# Editing a helical minibinder against serine acetyltransferase

A surface made mostly of loops poses an awkward chemical problem. Small nonpolar patches lie among charged side chains and exposed backbone, so a binder has to cover the former without leaving polar groups buried and unpaired. The target here was such a surface on a gammaproteobacterial serine acetyltransferase, and the binder was a 71-residue helical design.

Target: MLVNRCFTVFKKVLRWFLFGDTIEVLYYRSIKYSNKGAFYKYIAILCSRRINRKYACYLSQKAIVGRNIKFPHPVGIVIGDGVTIAEDAIIYQNVTLGAARVGEGVKGLYPKIGKDVVIFAGAKVIGGITIGDGAVIGANSVVTKDIPANVSAVGIPARIVGDI

Starting binder: MFDEMLDDFEKQKNYDRRKIAEARAKLASGSASSGEERAALEAEIKMYQNFIKMYEARQRRTRQEKEEDNQ

Computed backbone of the complex, before any changes:
């Protein structure tokens, strides 16, 4: 009787983690449990595996992600290990937030994304740069330099095209 | 593992503190002359302060996880 209840609860918990949740919930769960004890760490692995298999996204558990991230079209997104994303960011499909070439001193190699930033489809945000709060990165842009707050940047390499 | 993570977060906070200090120096020196320029620097400071808060929260969680792992 008690053993059957344990299996039922386990199956229900597993179903919630694997089948009924959005990519955002899966990502936050994978981050939350990634360094917990064996049971929770296993759940984190399953969440990460589902993200990889269902959405073809690589969303690093080592990234620091603020609340309320949104992926409106969750496919082909890459978030690298050292990335920091503040609150309320919106990240479209095929966006890469990743490392640059080796070696700026204390800057680090990964982007910092401010709050309320929108990054449109296909943009590549590369290196130890900062995207200011409220900035908008245009589709298919390549961003390798800091972007101020509340501006739009587009192109390859990205250029500031206006205030928001 | 945990100690390396904690050190890396501290390095990130130090970078952010330096950025804040640079922005404050510009405000104090008067080199940012327009209201728009000053508002932009104040927003930059607030943004880096928020990053520091995020790293501090992550460090607290990492220390807690380190202690749980040692049990």
């Amino acid at each position: 009787m008690l053993v059957n209840r344990c299996f039922t609860v386990f199956k229900k918990v597993l179903r919630w983690f694997l089948f009924g949740d959005t990519i955002e919930v899966l990502y936050y769960r994978s981050i939350k449990y990634s360094n917990k004890g064996a049971f929770y760490k296993y759940i984190a692995i399953l969440c990460s595996r589902r993200i990889n298999r269902k959405y073809a996204c690589y969303l690093s558990q080592k990234a620091i992600v603020g609340r309320n991230i949104k992926f409106p079209h969750p496919v082909g997104i890459v978030i690298g290990d050292g990335v920091t994303i503040a609150e309320d960011a919106i990240i479209y499909q095929n966006v890469t937030l990743g490392a640059a070439r080796v070696g700026e001193g204390v800057k680090g190699l990964y982007p910092k994304i401010g709050k309320d930033v929108v990054i449109f489809a296909g943009a590549k945000v590369i290196g130890g740069i900062t995207i200011g709060d409220g900035a908008v990165i245009g589709a298919n842009s390549v961003v390798t330099k800091d972007i101020p707050a509340n501006v739009s940047a587009v192109g390859i390499p990205a250029r500031i095209v206006g205030d928001i | 593992m945990f100690d390396e993570m904690l050190d890396d977060f501290e390095k990130q906070k130090n970078y952010d503190r330096r950025k804040i200090a640079e922005a404050r120096a510009k405000l104090a020196s008067g080199s940012a002359s327009s209201g728009e320029e000053r508002a932009a620097l104040e927003a930059e400071i607030k943004m880096y302060q928020n990053f520091i808060k995020m790293y501090e929260a992550r460090q607290r969680r990492t220390r807690q996880e380190k202690e749980e792992d040692n049990q």

All structures and outcomes came from computational prediction, not from experiments. Each design was made from the best one so far, called the reference, and compared with it.

## Y55F+R61F

Y55F+R61F was disfavored by the calculation. Binder Tyr55 had packed against target Ile64 and Thr84 and hydrogen-bonded to Thr84, whereas phenylalanine, lacking the hydroxyl, kept only Ile64. Arg61 had grazed target Ile31, and Phe61 lay against target Lys32. Binder Gln12 also lost its hydrogen bond to target Lys112. The lost polar contacts may explain the result, but neither edit was isolated.

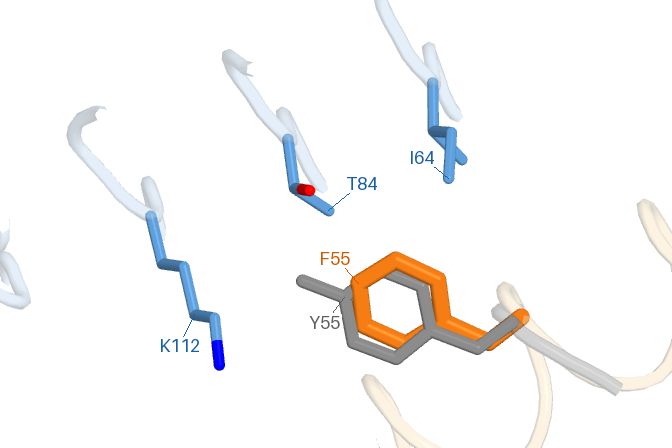
Y55F near target Ile64, Thr84 and Lys112, with the old side chain gray, the new one orange and target residues blue. These views use one predicted model apiece and draw its polar contacts as dashes; the text follows the consensus of the predictions, so the two can differ.

## Y15F

Y15F was predicted to be neutral and was not kept. Either ring on the first helix only brushed target Lys112, suggesting that this hydroxyl contributed little. Binder Phe51 picked up a contact with target Gly114, to no evident benefit.

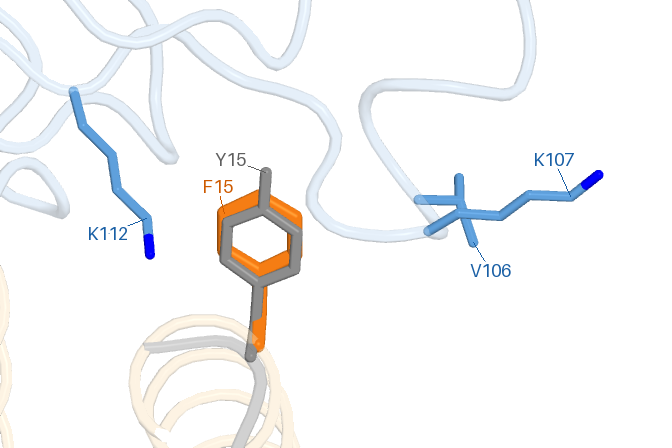
Y15F near target Val106, Lys107 and Lys112.

## E36K

E36K was predicted to be advantageous. Glu36, on the second helix, had no consistent target contact, while lysine formed a salt bridge with target Asp163. Reversing the charge probably gave that carboxylate a partner and may also have relieved some repulsion. This design became the reference.

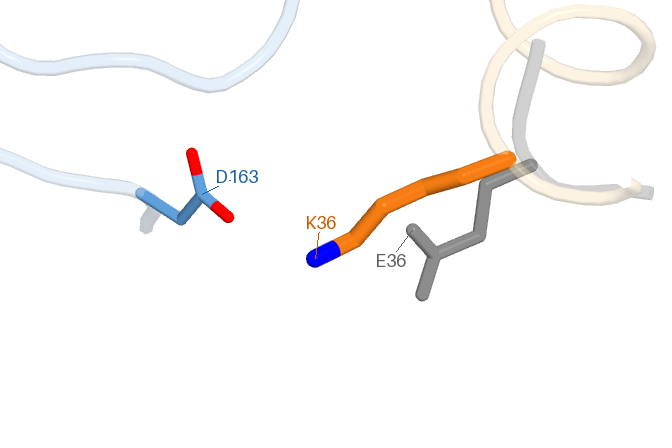
E36K beside target Asp163.

## Y15D+N50F

Y15D+N50F scored far below the reference. Binder Tyr15 had lightly touched target Lys112, and Asn50 had hydrogen-bonded to target Glu87. The variant could not be placed reliably, so its contacts were unknown. A phenyl ring cannot donate that hydrogen bond, a plausible cause, although Asp15 may have contributed.

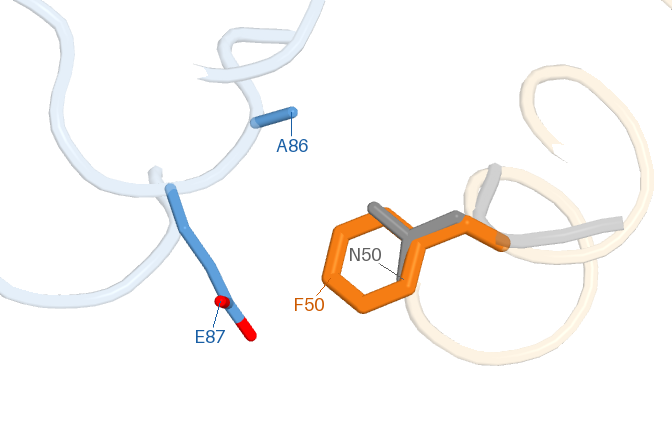
N50F near target Ala86 and Glu87.

## Y55H

Y55H was expected to hurt binding badly. Histidine still packed against target Ile64 and Thr84 and kept the hydrogen bond to Thr84, losing only the contact Tyr55 made with target Lys112 in this reference. That hardly explains so large a drop, though the smaller, more polar ring may have covered the patch less well.

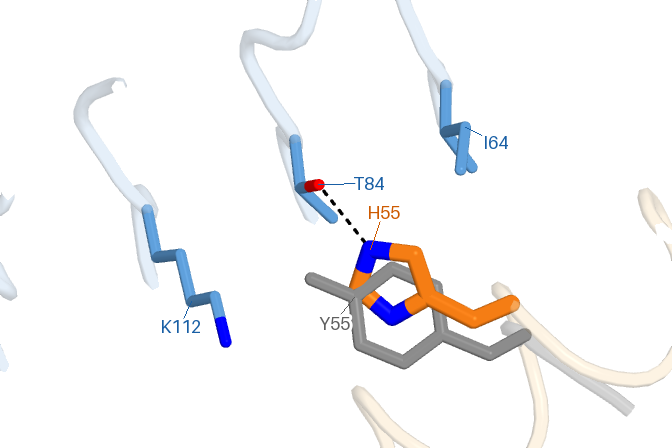
Y55H near target Ile64, Thr84 and Lys112.

## N50A+Y55F

N50A+Y55F was predicted to be severely damaging, and no dependable binding arrangement emerged. The edits removed the binder groups that had hydrogen-bonded to target Glu87 and Thr84, respectively. This design alone could not show which loss mattered more.

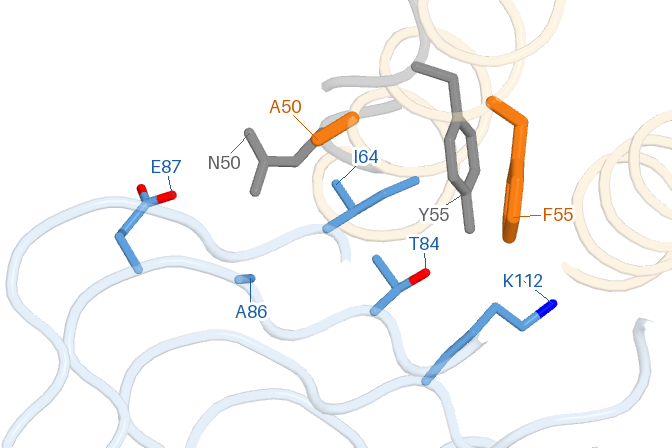
N50A+Y55F near target Ile64, Thr84, Ala86, Glu87 and Lys112.

## F51H

The calculation strongly disfavored F51H. Phe51, on the second helix, had rested on target Thr84, Lys112 and Ile113, while the histidine variant's position on the target was uncertain. Burying imidazole nitrogens without partners is costly, which may be why the phenyl ring suited this spot better.

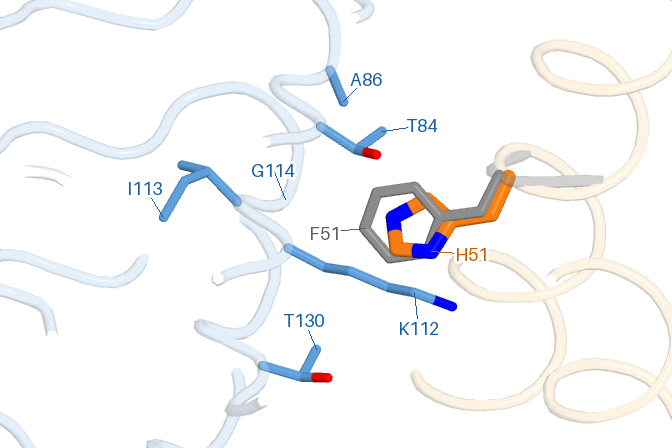
F51H, laid onto the earlier design's pose, near target Thr84, Lys112, Ile113 and Gly114.

## R58F

R58F was predicted to be highly deleterious. Binder Arg58 had packed against target Ile64, yet a more hydrophobic replacement left no trustworthy model of the complex. Arginine can lay its flexible carbon chain on a nonpolar group while its charged tip stays solvated, something a rigid ring presumably could not imitate.

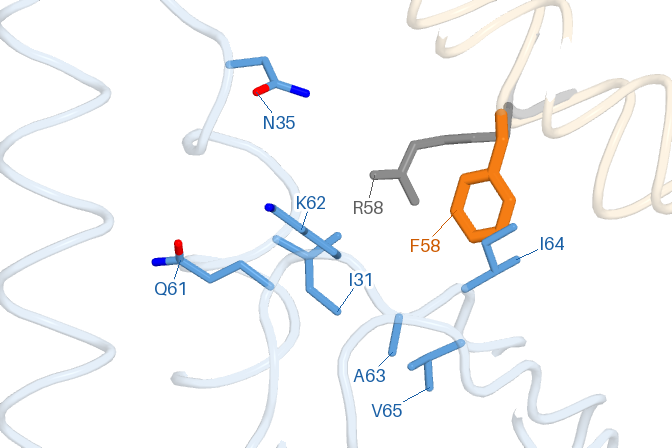
R58F, laid onto the earlier design's pose, near target Lys62, Ala63, Ile64 and Val65.

## Q12Y+F51Y

Q12Y+F51Y also scored far below the reference. Binder Gln12 had hydrogen-bonded to target Lys112, and Phe51 had packed against that lysine and target Thr84 and Ile113. The variant had no reliable placement. Extra bulk at position 12 or a buried hydroxyl at position 51 could have been responsible.

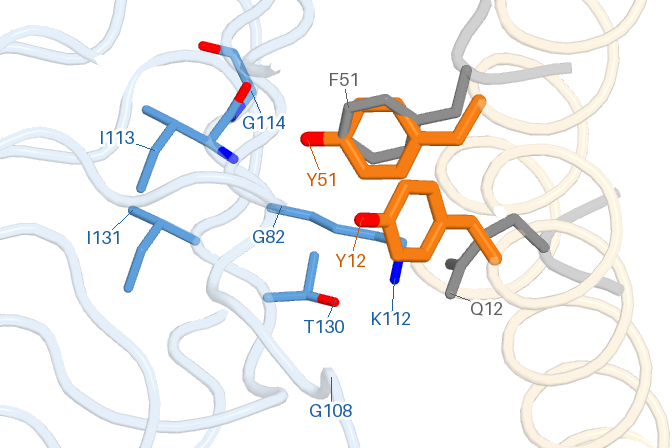
Q12Y+F51Y near target Gly108, Lys112, Ile113, Gly114 and Thr130.

## N50A

On its own, N50A was expected to hurt considerably. Binder Ala50 lost the hydrogen bond to target Glu87 and made no lasting contact in its place. This pointed to the asparagine amide as an important anchor, and its loss could have been enough to explain the earlier N50A+Y55F result.

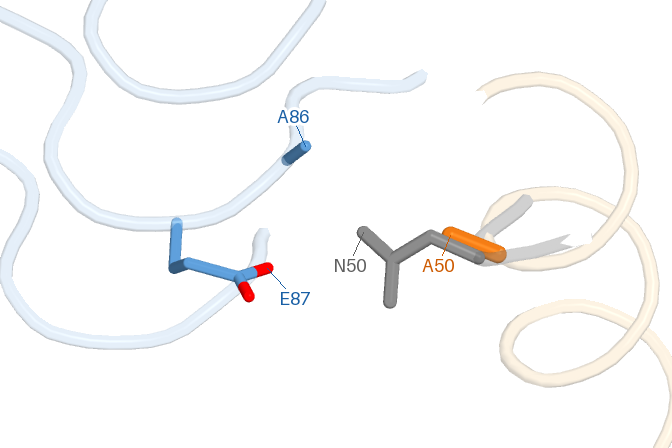
N50A near target Ala86 and Glu87.

## N50S+R58H

N50S+R58H was heavily disfavored by the calculation. Binder His58 still packed against target Ile64, as arginine had, but Ser50 held no stable target contact. Serine can donate a hydrogen bond, yet was probably too short to reach target Glu87. That fitted the alanine result without ruling out a cost from His58.

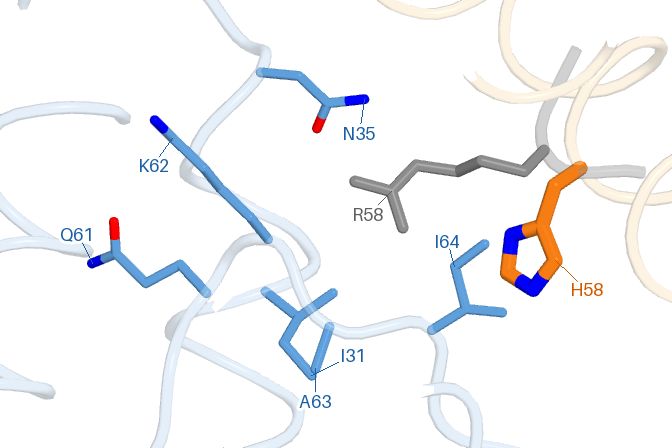
R58H near target Lys62, Ala63 and Ile64.

## F9H+E65D

F9H+E65D was predicted to be beneficial. His9, on the first helix, packed against target Ile64 as Phe9 had. On the second helix, Asp65 kept the contact Glu65 had made with target Asn35, and added packing and a salt bridge with target Lys36. Elsewhere, binder Met5 gained contact with Asn35, and Gln12 hydrogen-bonded to the backbone of target Gly108.

The shorter acid may have placed its charge better, but the gain could not be assigned to either edit. Both joined E36K in the new reference.

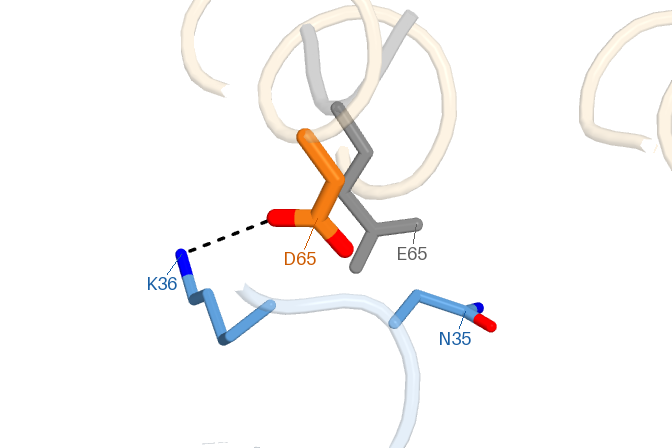
E65D beside target Asn35 and Lys36.

## M54I

M54I scored below the new reference. Met54, on the second helix, had spanned target Ile64 and Ala86, while isoleucine reached only Ala86. The binder also lost the Gln12 bond to target Gly108 and the Phe51 contact with target Gly114. The shorter, β-branched side chain probably fitted less well and shifted the binder's seating.

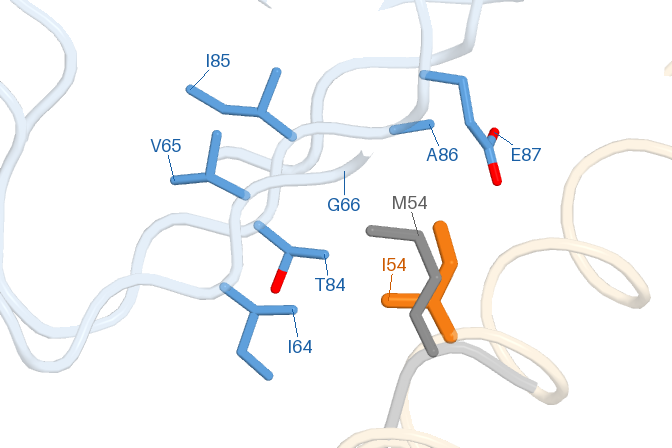
M54I near target Ile64, Thr84, Ile85 and Ala86.

## F51H in the updated reference

F51H was again predicted to be very damaging. Here binder Phe51 had covered target Gly114 as well as Thr84, Lys112 and Ile113, and the histidine variant once more could not be placed with confidence. The gains elsewhere apparently could not make up for a polar ring at this position.

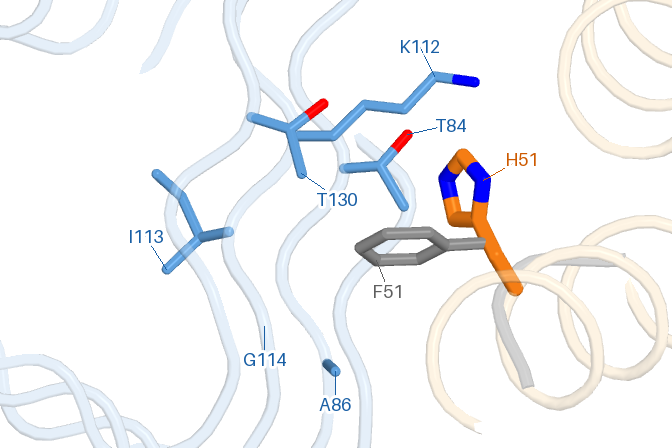
F51H, laid onto the earlier design's pose, near target Thr84, Lys112, Ile113 and Gly114.

## M5V

M5V was expected to hurt binding. Met5, near the start of the first helix, had leaned on target Asn35, and valine made no persistent contact. Shorter reach was a likely reason, perhaps along with valine's weaker preference for helices.

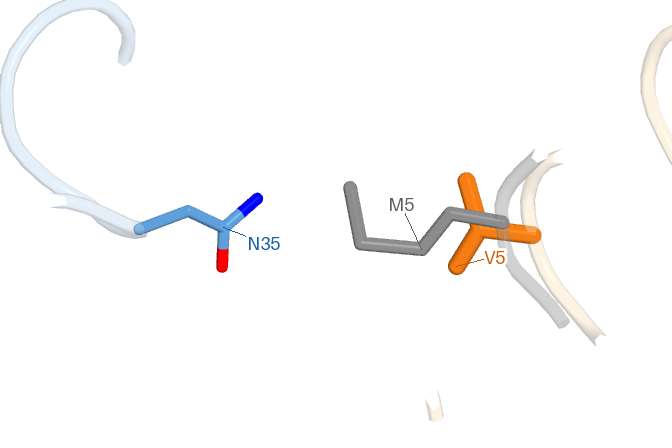
M5V near target Asn35.

## Y15R

Y15R was predicted to be tolerated, with no real gain, and was not kept. Binder Tyr15 had by now packed against target Lys112, whereas arginine hydrogen-bonded to the backbone of target Lys107. Binder Phe2 also lost contact with target Asn35, so the gain and losses may have canceled out.

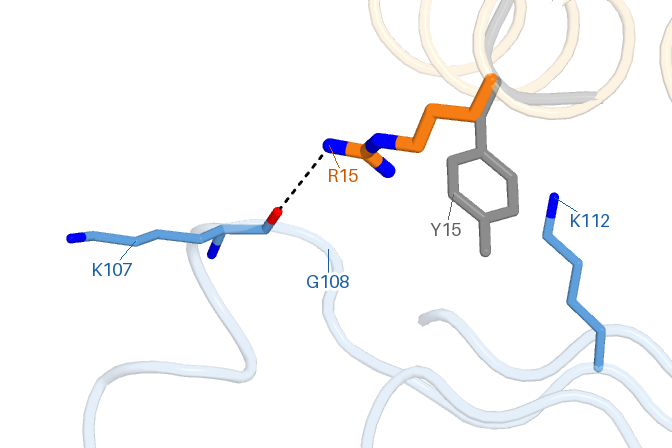
Y15R near target Lys107, Gly108 and Lys112.

## The resulting design

The best design overall carried F9H+E36K+E65D. It scored far above the starting binder, and its interface was predicted with confidence.

Final binder: MFDEMLDDHEKQKNYDRRKIAEARAKLASGSASSGKERAALEAEIKMYQNFIKMYEARQRRTRQDKEEDNQ

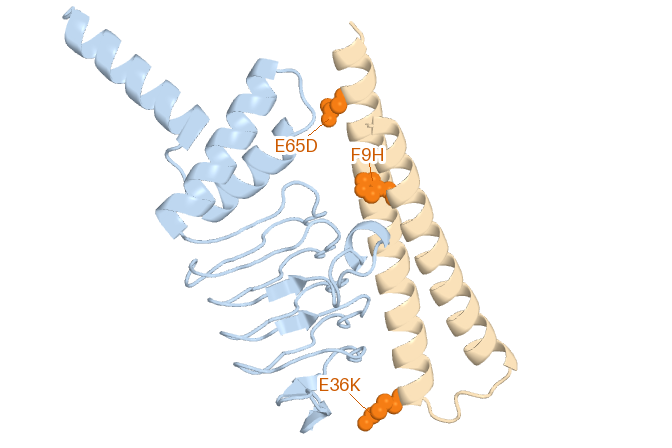
The whole final complex, with the target pale blue, the binder pale orange and side chains that differ from the start as orange spheres.

## What this target wants from a binder

The predictions favored keeping the center of the second helix intact. That meant a nonpolar ring at Phe51 over target Thr84 and Lys112 to Gly114, and a long, flexible Met54 across Ile64 and Ala86. Tyr55 supplied a large ring and a hydrogen bond at Thr84, Asn50 a donor that reached Glu87, and Arg58 packing on Ile64 plus a hydrogen bond to the Ala63 backbone.

Around that core, the calculation favored complementary charges: binder Lys36 for target Asp163 and, as part of a paired edit, binder Asp65 for target Lys36. It also preferred the reach of Met5 at target Asn35, while position 15 accepted phenylalanine or arginine. Binder Gln12 and Asp16 paired with target Lys112, His9 rested on Ile64, and Met47 and Tyr48 lay against Thr130, though none of these was changed alone.

The edits to avoid, by these predictions, were histidine at 51 or 55, phenylalanine at 58, β-branched replacements for Met5 or Met54, and anything that gave up the Asn50 hydrogen bond to target Glu87.